User: The target is a bacterial IS200/IS605 family transposase.

Target sequence: MATTFHNLNVHVIWSTKERVPWITQDIEQRVWEYMAGIARQKRMTPICVGGCDDHVHALLRLPANLDTSKAVQLIKGSSSKWIHETFPKLRAFRWQDGFGAFSVAQSGIPAVFKYIKNQRAHHRKKTFKEEFVEFLVKNEIDFDEGHLWD

Starting binder sequence: QEEEEEEEEDQEELMELVLPTMMDLIELAQEEGGAPPIESVVVEGPLPKYARPFALAMEAARRLQ

All structures and binding outcomes here are computed predictions, not measurements.

In the first round, what comes of changing binder glutamate 39 to arginine and proline 53 to leucine?

Reply: The variant is predicted to bind about as well as the starting design, which is kept. Binder Arg39 retains the backbone hydrogen bond to target Ser103, and Leu53, on the second helix, meets the same hydrophobic target residues as proline: Phe132, Leu148 and Trp149.

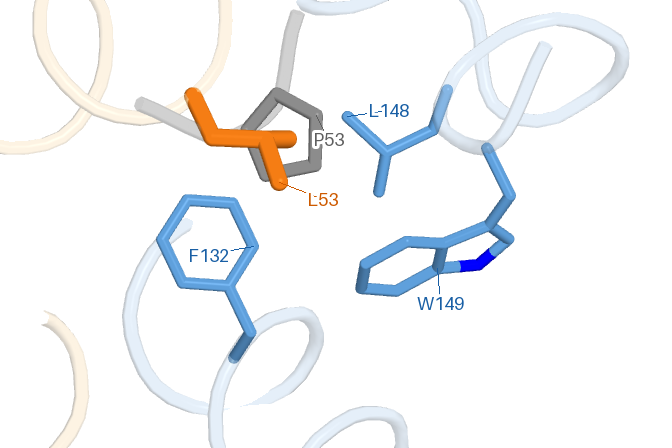
Binder proline 53 (gray) to leucine (orange), with target Phe132, Leu148 and Trp149 (blue). Here and below, any dashes link polar atoms that lie close in one sampled model; only those that persist from model to model count as bonds in the text.

User: What about binder leucine 19 to alanine, glutamate 39 to glycine and valine 42 to tyrosine?

Reply: Predicted binding is far worse, with no reliable placement of the binder. Its first-helix Leu19 originally rests against target Phe128 and Phe132, while its strand residues 39 and 42 pair with the target's backbone. Lost packing or a looser strand could be responsible.

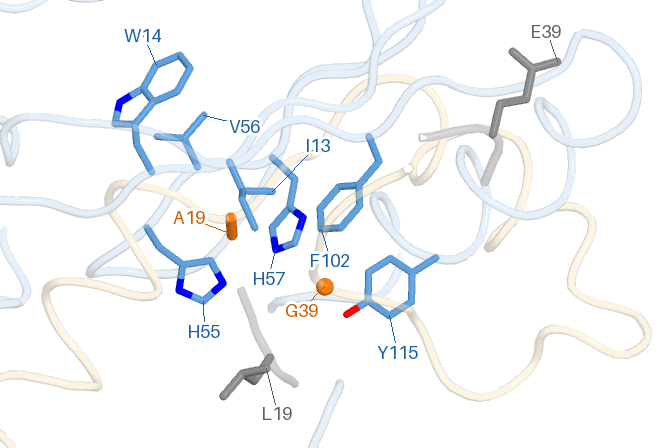
Binder glutamate 39 to glycine and leucine 19 to alanine, overlaid on the earlier pose, with target Ile13, Phe102 and Tyr115.

User: And binder glutamate 13 to arginine, glutamate 16 to lysine and leucine 19 to alanine?

Reply: This comes out far behind in the prediction, again without a dependable pose. In the starting binder, Glu13 contacts target Glu18 and Arg19, and Glu16 only grazes the latter. Both setbacks share binder Ala19, which casts suspicion on it without isolating it.

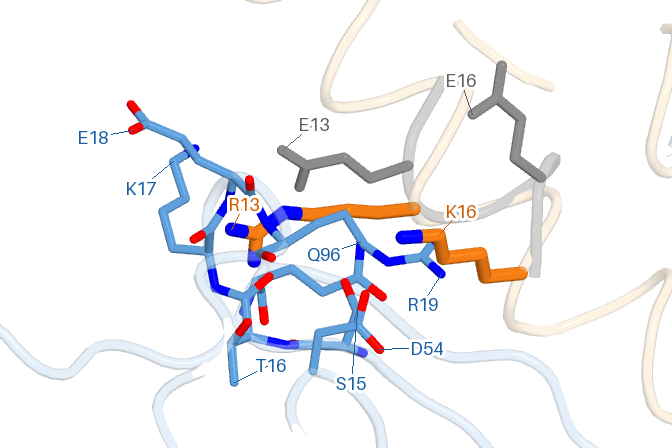
Binder glutamate 13 to arginine and glutamate 16 to lysine, overlaid on the earlier pose near target Glu18 and Arg19.

User: How about binder leucine 17 to glutamine, proline 36 to threonine and arginine 63 to glutamate?

Reply: These are predicted to impair binding severely, leaving the pose uncertain. Binder Leu17 normally nestles against target Ile13, Trp14 and His55, where a polar glutamine may fit poorly. Glutamate also cannot donate binder Arg63's hydrogen bonds to the target backbone. The binder's loop residue Pro36 has no lasting contact to lose.

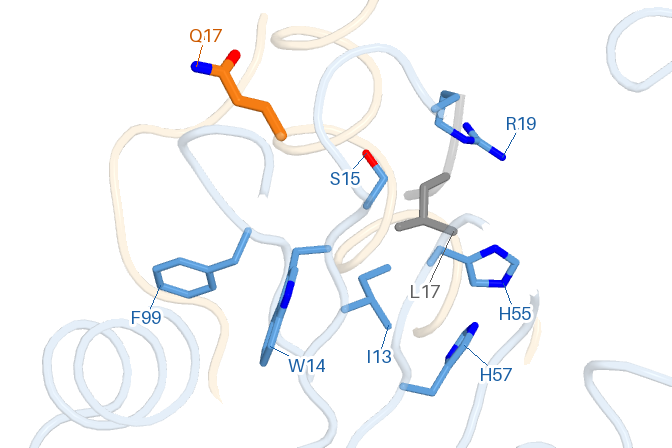
Binder leucine 17 to glutamine, overlaid on the earlier pose near target Ile13, Trp14 and His55.

User: What follows from binder glutamate 6 to histidine and glutamate 16 to alanine?

Reply: Predicted binding is essentially unchanged, so the starting design stays. On the binder's first helix, His6 gives up salt bridges to target Lys17 and Arg94, while binder Ala16 gains contact with target Phe128. The bridges may be dispensable, or the effects may cancel.

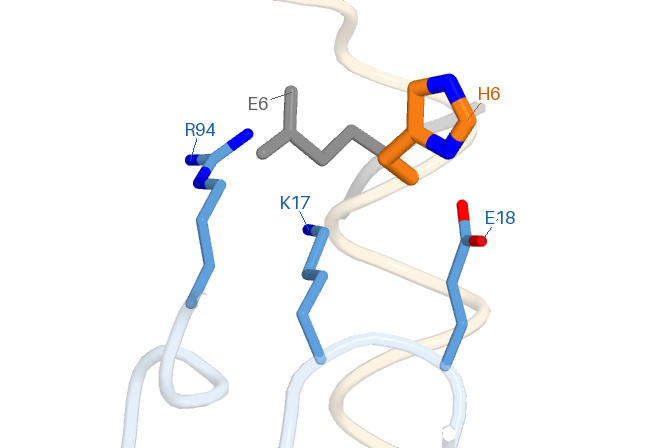
Binder glutamate 6 to histidine, with target Lys17, Glu18 and Arg94.

User: And binder proline 20 to phenylalanine with glutamine 30 to lysine?

Reply: The pair is predicted to boost binding greatly, giving the best design so far. Binder Pro20 touches only target Phe128, whereas phenylalanine also reaches target Arg124 and Glu131. The ring covers more surface, and removing proline may steady the first helix. Binder Lys30 keeps glutamine's hydrogen bond to target Asn139. Both changes carry forward, their separate contributions unknown.

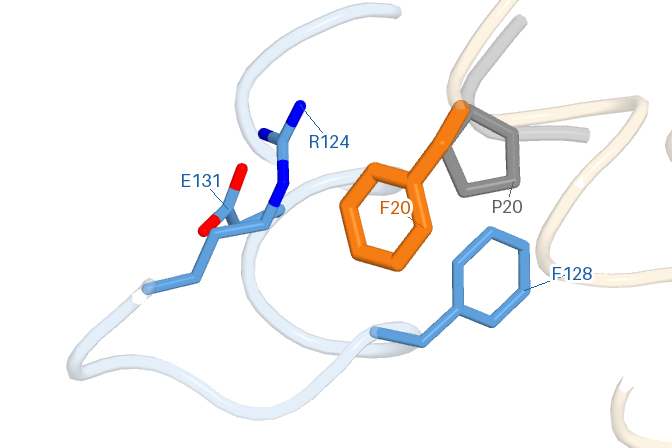
Binder proline 20 to phenylalanine, with target Arg124, Phe128 and Glu131.

User: What about binder glutamate 13 to arginine, glutamate 27 to arginine and glycine 34 to glutamate?

Reply: This is a better predicted binder, and all three changes join the best design so far. Binder Arg13 keeps contact with target Arg19 and adds Glu18, whose negative charge may suit it. Further along that helix, binder Arg27 loses glutamate's links to target Lys138 and Asn139, and binder loop position 34 still makes no steady contact. The contacts explain the gain only partly.

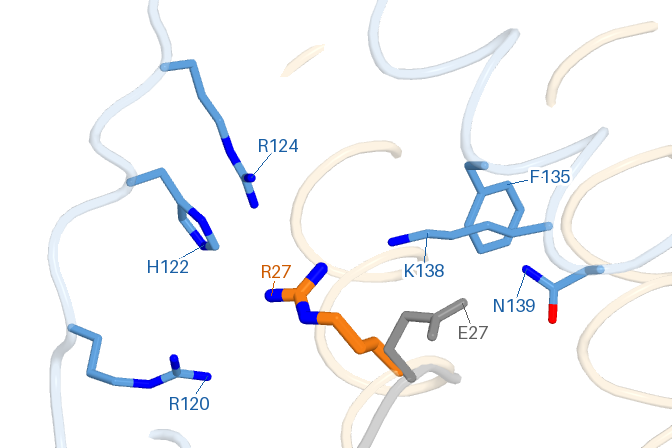
Binder glutamate 27 to arginine, with target Phe135, Lys138 and Asn139.

User: How do binder valine 18 to isoleucine and serine 40 to glutamate fare?

Reply: They come out far behind the best design so far in the prediction. Binder Ile18, on the first helix, adds target Gly100 to its Phe102 contact. On the binder's strand, Glu40 loses serine's extra hydrogen bond to target Ser103 but keeps the backbone pairing. These modest differences don't explain so large a drop.

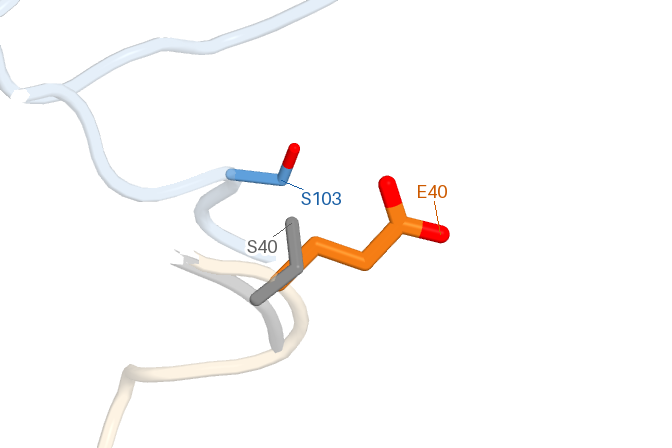
Binder serine 40 to glutamate, with target Ser103.

User: And binder glycine 45 to lysine with alanine 60 to isoleucine?

Reply: The prediction is about level, and neither is kept. Binder loop position 45 has no stable contact either way. On its second helix, Ile60 meets target Phe135, Asn139 and Ile141 just as alanine does, suggesting room for extra bulk but little reward.

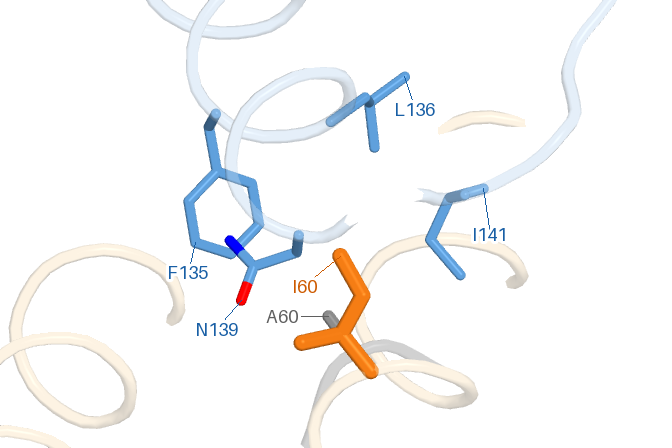
Binder alanine 60 to isoleucine, with target Phe135, Asn139 and Ile141.

User: What if a round combines binder serine 40 to glutamate and proline 53 to leucine?

Reply: The variant is predicted to bind about equally well and is set aside. Binder Glu40 still pairs with target Ser103, while binder Leu53 adds target Phe128 and Leu148 to proline's contacts. Glutamate therefore seems tolerable here, unless the added packing masks a cost.

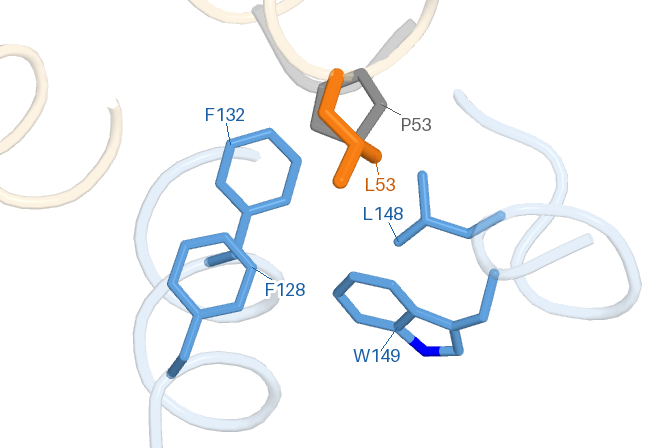
Binder proline 53 to leucine, with target Phe128, Phe132, Leu148 and Trp149.

User: How about binder methionine 23 to tyrosine, glutamate 44 to arginine and leucine 56 to arginine?

Reply: Together they are predicted to diminish binding sharply. Binder Arg56 loses leucine's packing against target Leu136 and Ile141, a greasy patch unlikely to welcome charge. Binder Tyr23 trades target Phe128 for Glu131, and the binder's loop residue Arg44 loses a hydrogen bond to target Ser69. Any of these could contribute.

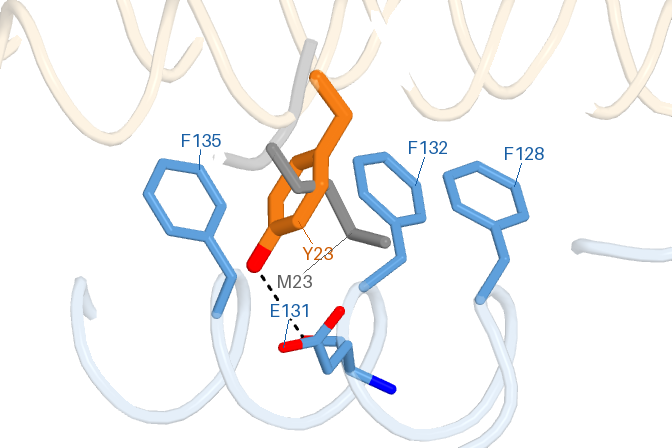
Binder methionine 23 to tyrosine, with target Phe128, Glu131, Phe132 and Phe135.

User: And binder alanine 57 to phenylalanine with arginine 63 to histidine?

Reply: That makes a much poorer predicted binder. On its second helix, Phe57 presses against target Phe132 and Phe135, which alanine only brushes, and may crowd them. Binder His63 stays against target Ile141 but lacks arginine's hydrogen bond to the backbone of target Glu140.

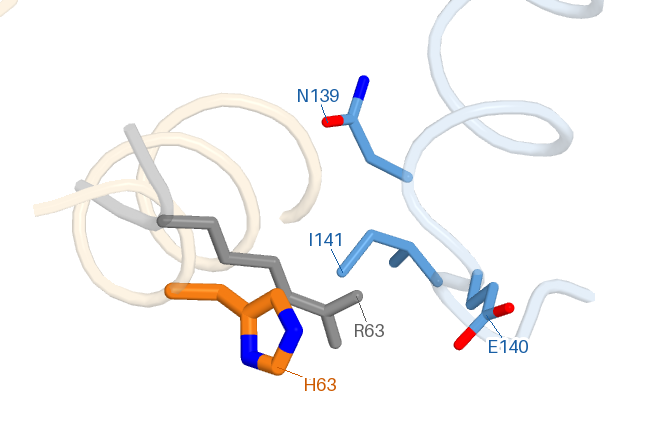
Binder arginine 63 to histidine, with target Asn139, Glu140 and Ile141.

User: What comes of binder valine 18 to isoleucine with alanine 60 to isoleucine?

Reply: They come out roughly even in the prediction and are not adopted. Binder Ile18 again adds target Gly100, and binder Ile60 keeps alanine's partners. The binder's Ile18 and Glu40 thus each appear tolerated in other company, so neither alone clearly accounts for their joint setback.

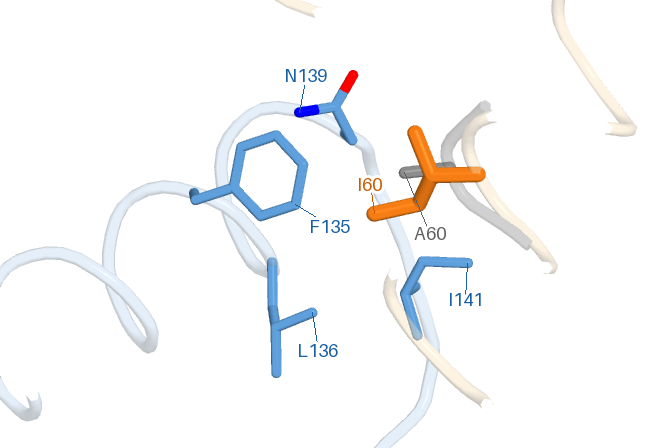
Binder alanine 60 to isoleucine, with target Phe135, Leu136, Asn139 and Ile141.

User: What about binder leucine 28 to alanine, valine 42 to glutamate and valine 43 to isoleucine?

Reply: Predicted binding hardly moves, and the best design so far stands. Binder Ala28 loses leucine's contact with target Tyr115. On the binder's strand, Glu42 keeps its backbone bond to target Ala101, and position 43 still only skims target Phe99 and Gly100. Main-chain pairing may explain the strand's tolerance here.

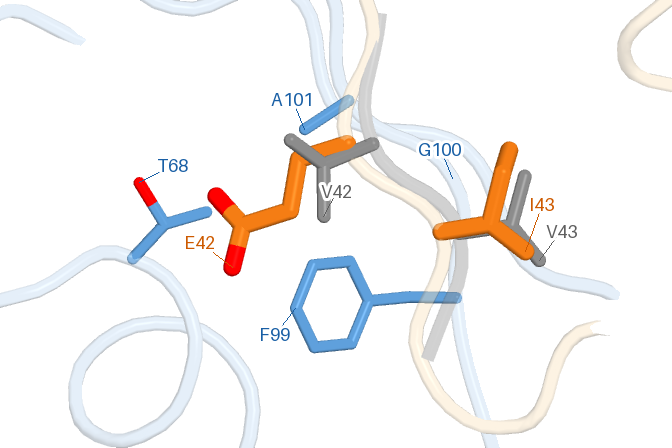
Binder valine 42 to glutamate and valine 43 to isoleucine, with target Phe99, Gly100 and Ala101.

User: And binder glutamate 7 to tyrosine with isoleucine 38 to glutamine?

Reply: This variant is predicted to bind worse. Binder Tyr7 replaces a like-charge approach to target Asp97 with packing, which looks harmless. In the binder's loop, Gln38 still touches target Phe102, but a polar amide may suit that ring less than isoleucine does. Neither change is tested alone.

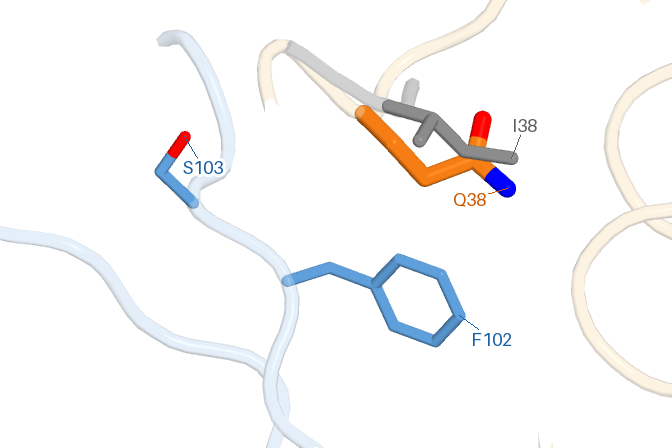
Binder isoleucine 38 to glutamine, with target Phe102 and Ser103.

User: How do binder threonine 21 to valine, glutamate 39 to tyrosine and arginine 52 to glutamine fare?

Reply: They are predicted to impair binding greatly. Binder Val21 keeps threonine's target neighbours, including His57 and Tyr115, but offers them no hydroxyl. Binder Tyr39 loses contact with target Ala105, and binder Gln52 loses arginine's hydrogen bond to the backbone of target His147. The cost cannot be assigned to one change.

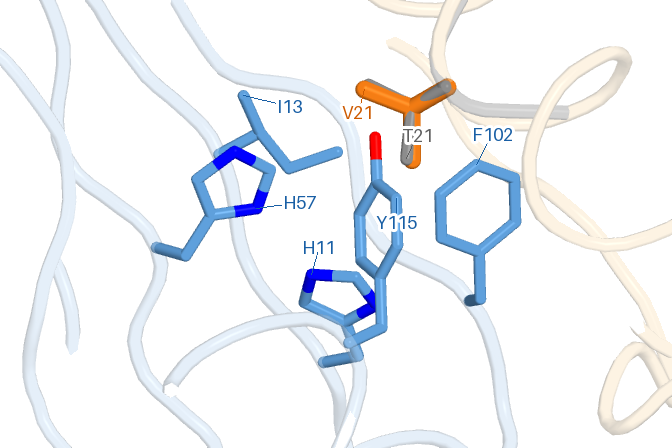
Binder threonine 21 to valine, with target Ile13, His57, Phe102 and Tyr115.

User: What about binder glutamate 16 to tryptophan, leucine 19 to phenylalanine and valine 42 to leucine?

Reply: In the prediction, these come out far behind. Binder positions 16 and 19 both still lean on target Phe128, and binder Leu42 adds target Phe99 while keeping its backbone pairing. Two bulky rings might crowd the site, but the contacts show no clear cause.

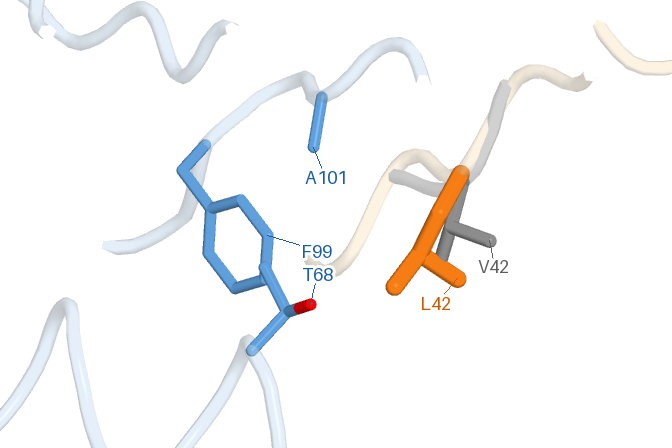
Binder valine 42 to leucine, with target Thr68, Phe99 and Ala101.

User: Which design is best overall, and what does this target want from a binder?

Reply: The best design is: QEEEEEEEEDQERLMELVLFTMMDLIRLAKEEGEAPPIESVVVEGPLPKYARPFALAMEAARRLQ

It is predicted to bind far better than the start, with a confidently modelled interface. It carries proline 20 to phenylalanine and glutamine 30 to lysine, plus glutamate 13 to arginine, glutamate 27 to arginine and glycine 34 to glutamate.

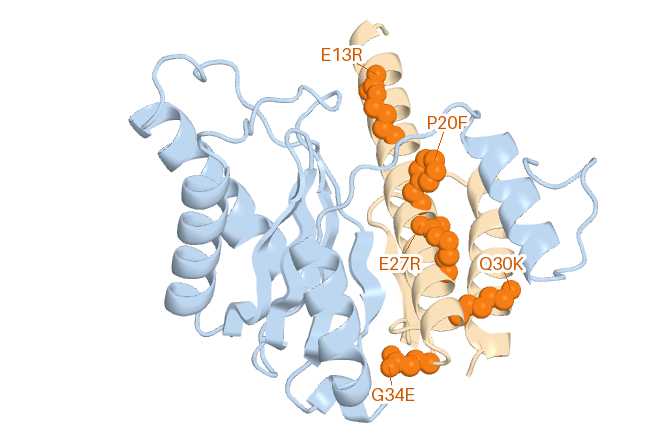
The final complex, with the target pale blue, the binder pale orange and side chains that differ from the start as orange spheres.

Because the changes come in groups, preferences at single positions are inferences. The predictions favor a largely hydrophobic face on the binder's first helix. Its Leu17 covers target Ile13 and His55, while its Leu19, Phe20 and Met23 share the target's aromatic patch of Phe128, Phe132 and Phe135. Polar binder residues accompany them: Thr21 beside target His57, and Asp24 bonded to target Tyr115 and Arg124.

They also favor a binder strand, around positions 39 to 42, that pairs with the backbone of target Ala101 and Ser103, preceded by a hydrophobic Ile38 against target Phe102. On the binder's second helix, they favor hydrophobic Leu56, small Ala57, and arginines at 52 and 63 that reach the target backbone. Binder positions 6, 28, 43, 45, 53 and 60 appear more forgiving.

The changes to avoid are those seen in poorer predicted binders: shrinking or enlarging binder Leu19, putting polar or charged side chains at 17, 38 or 56, adding aromatic bulk at 16, 23 or 57, and replacing Arg52 or Arg63.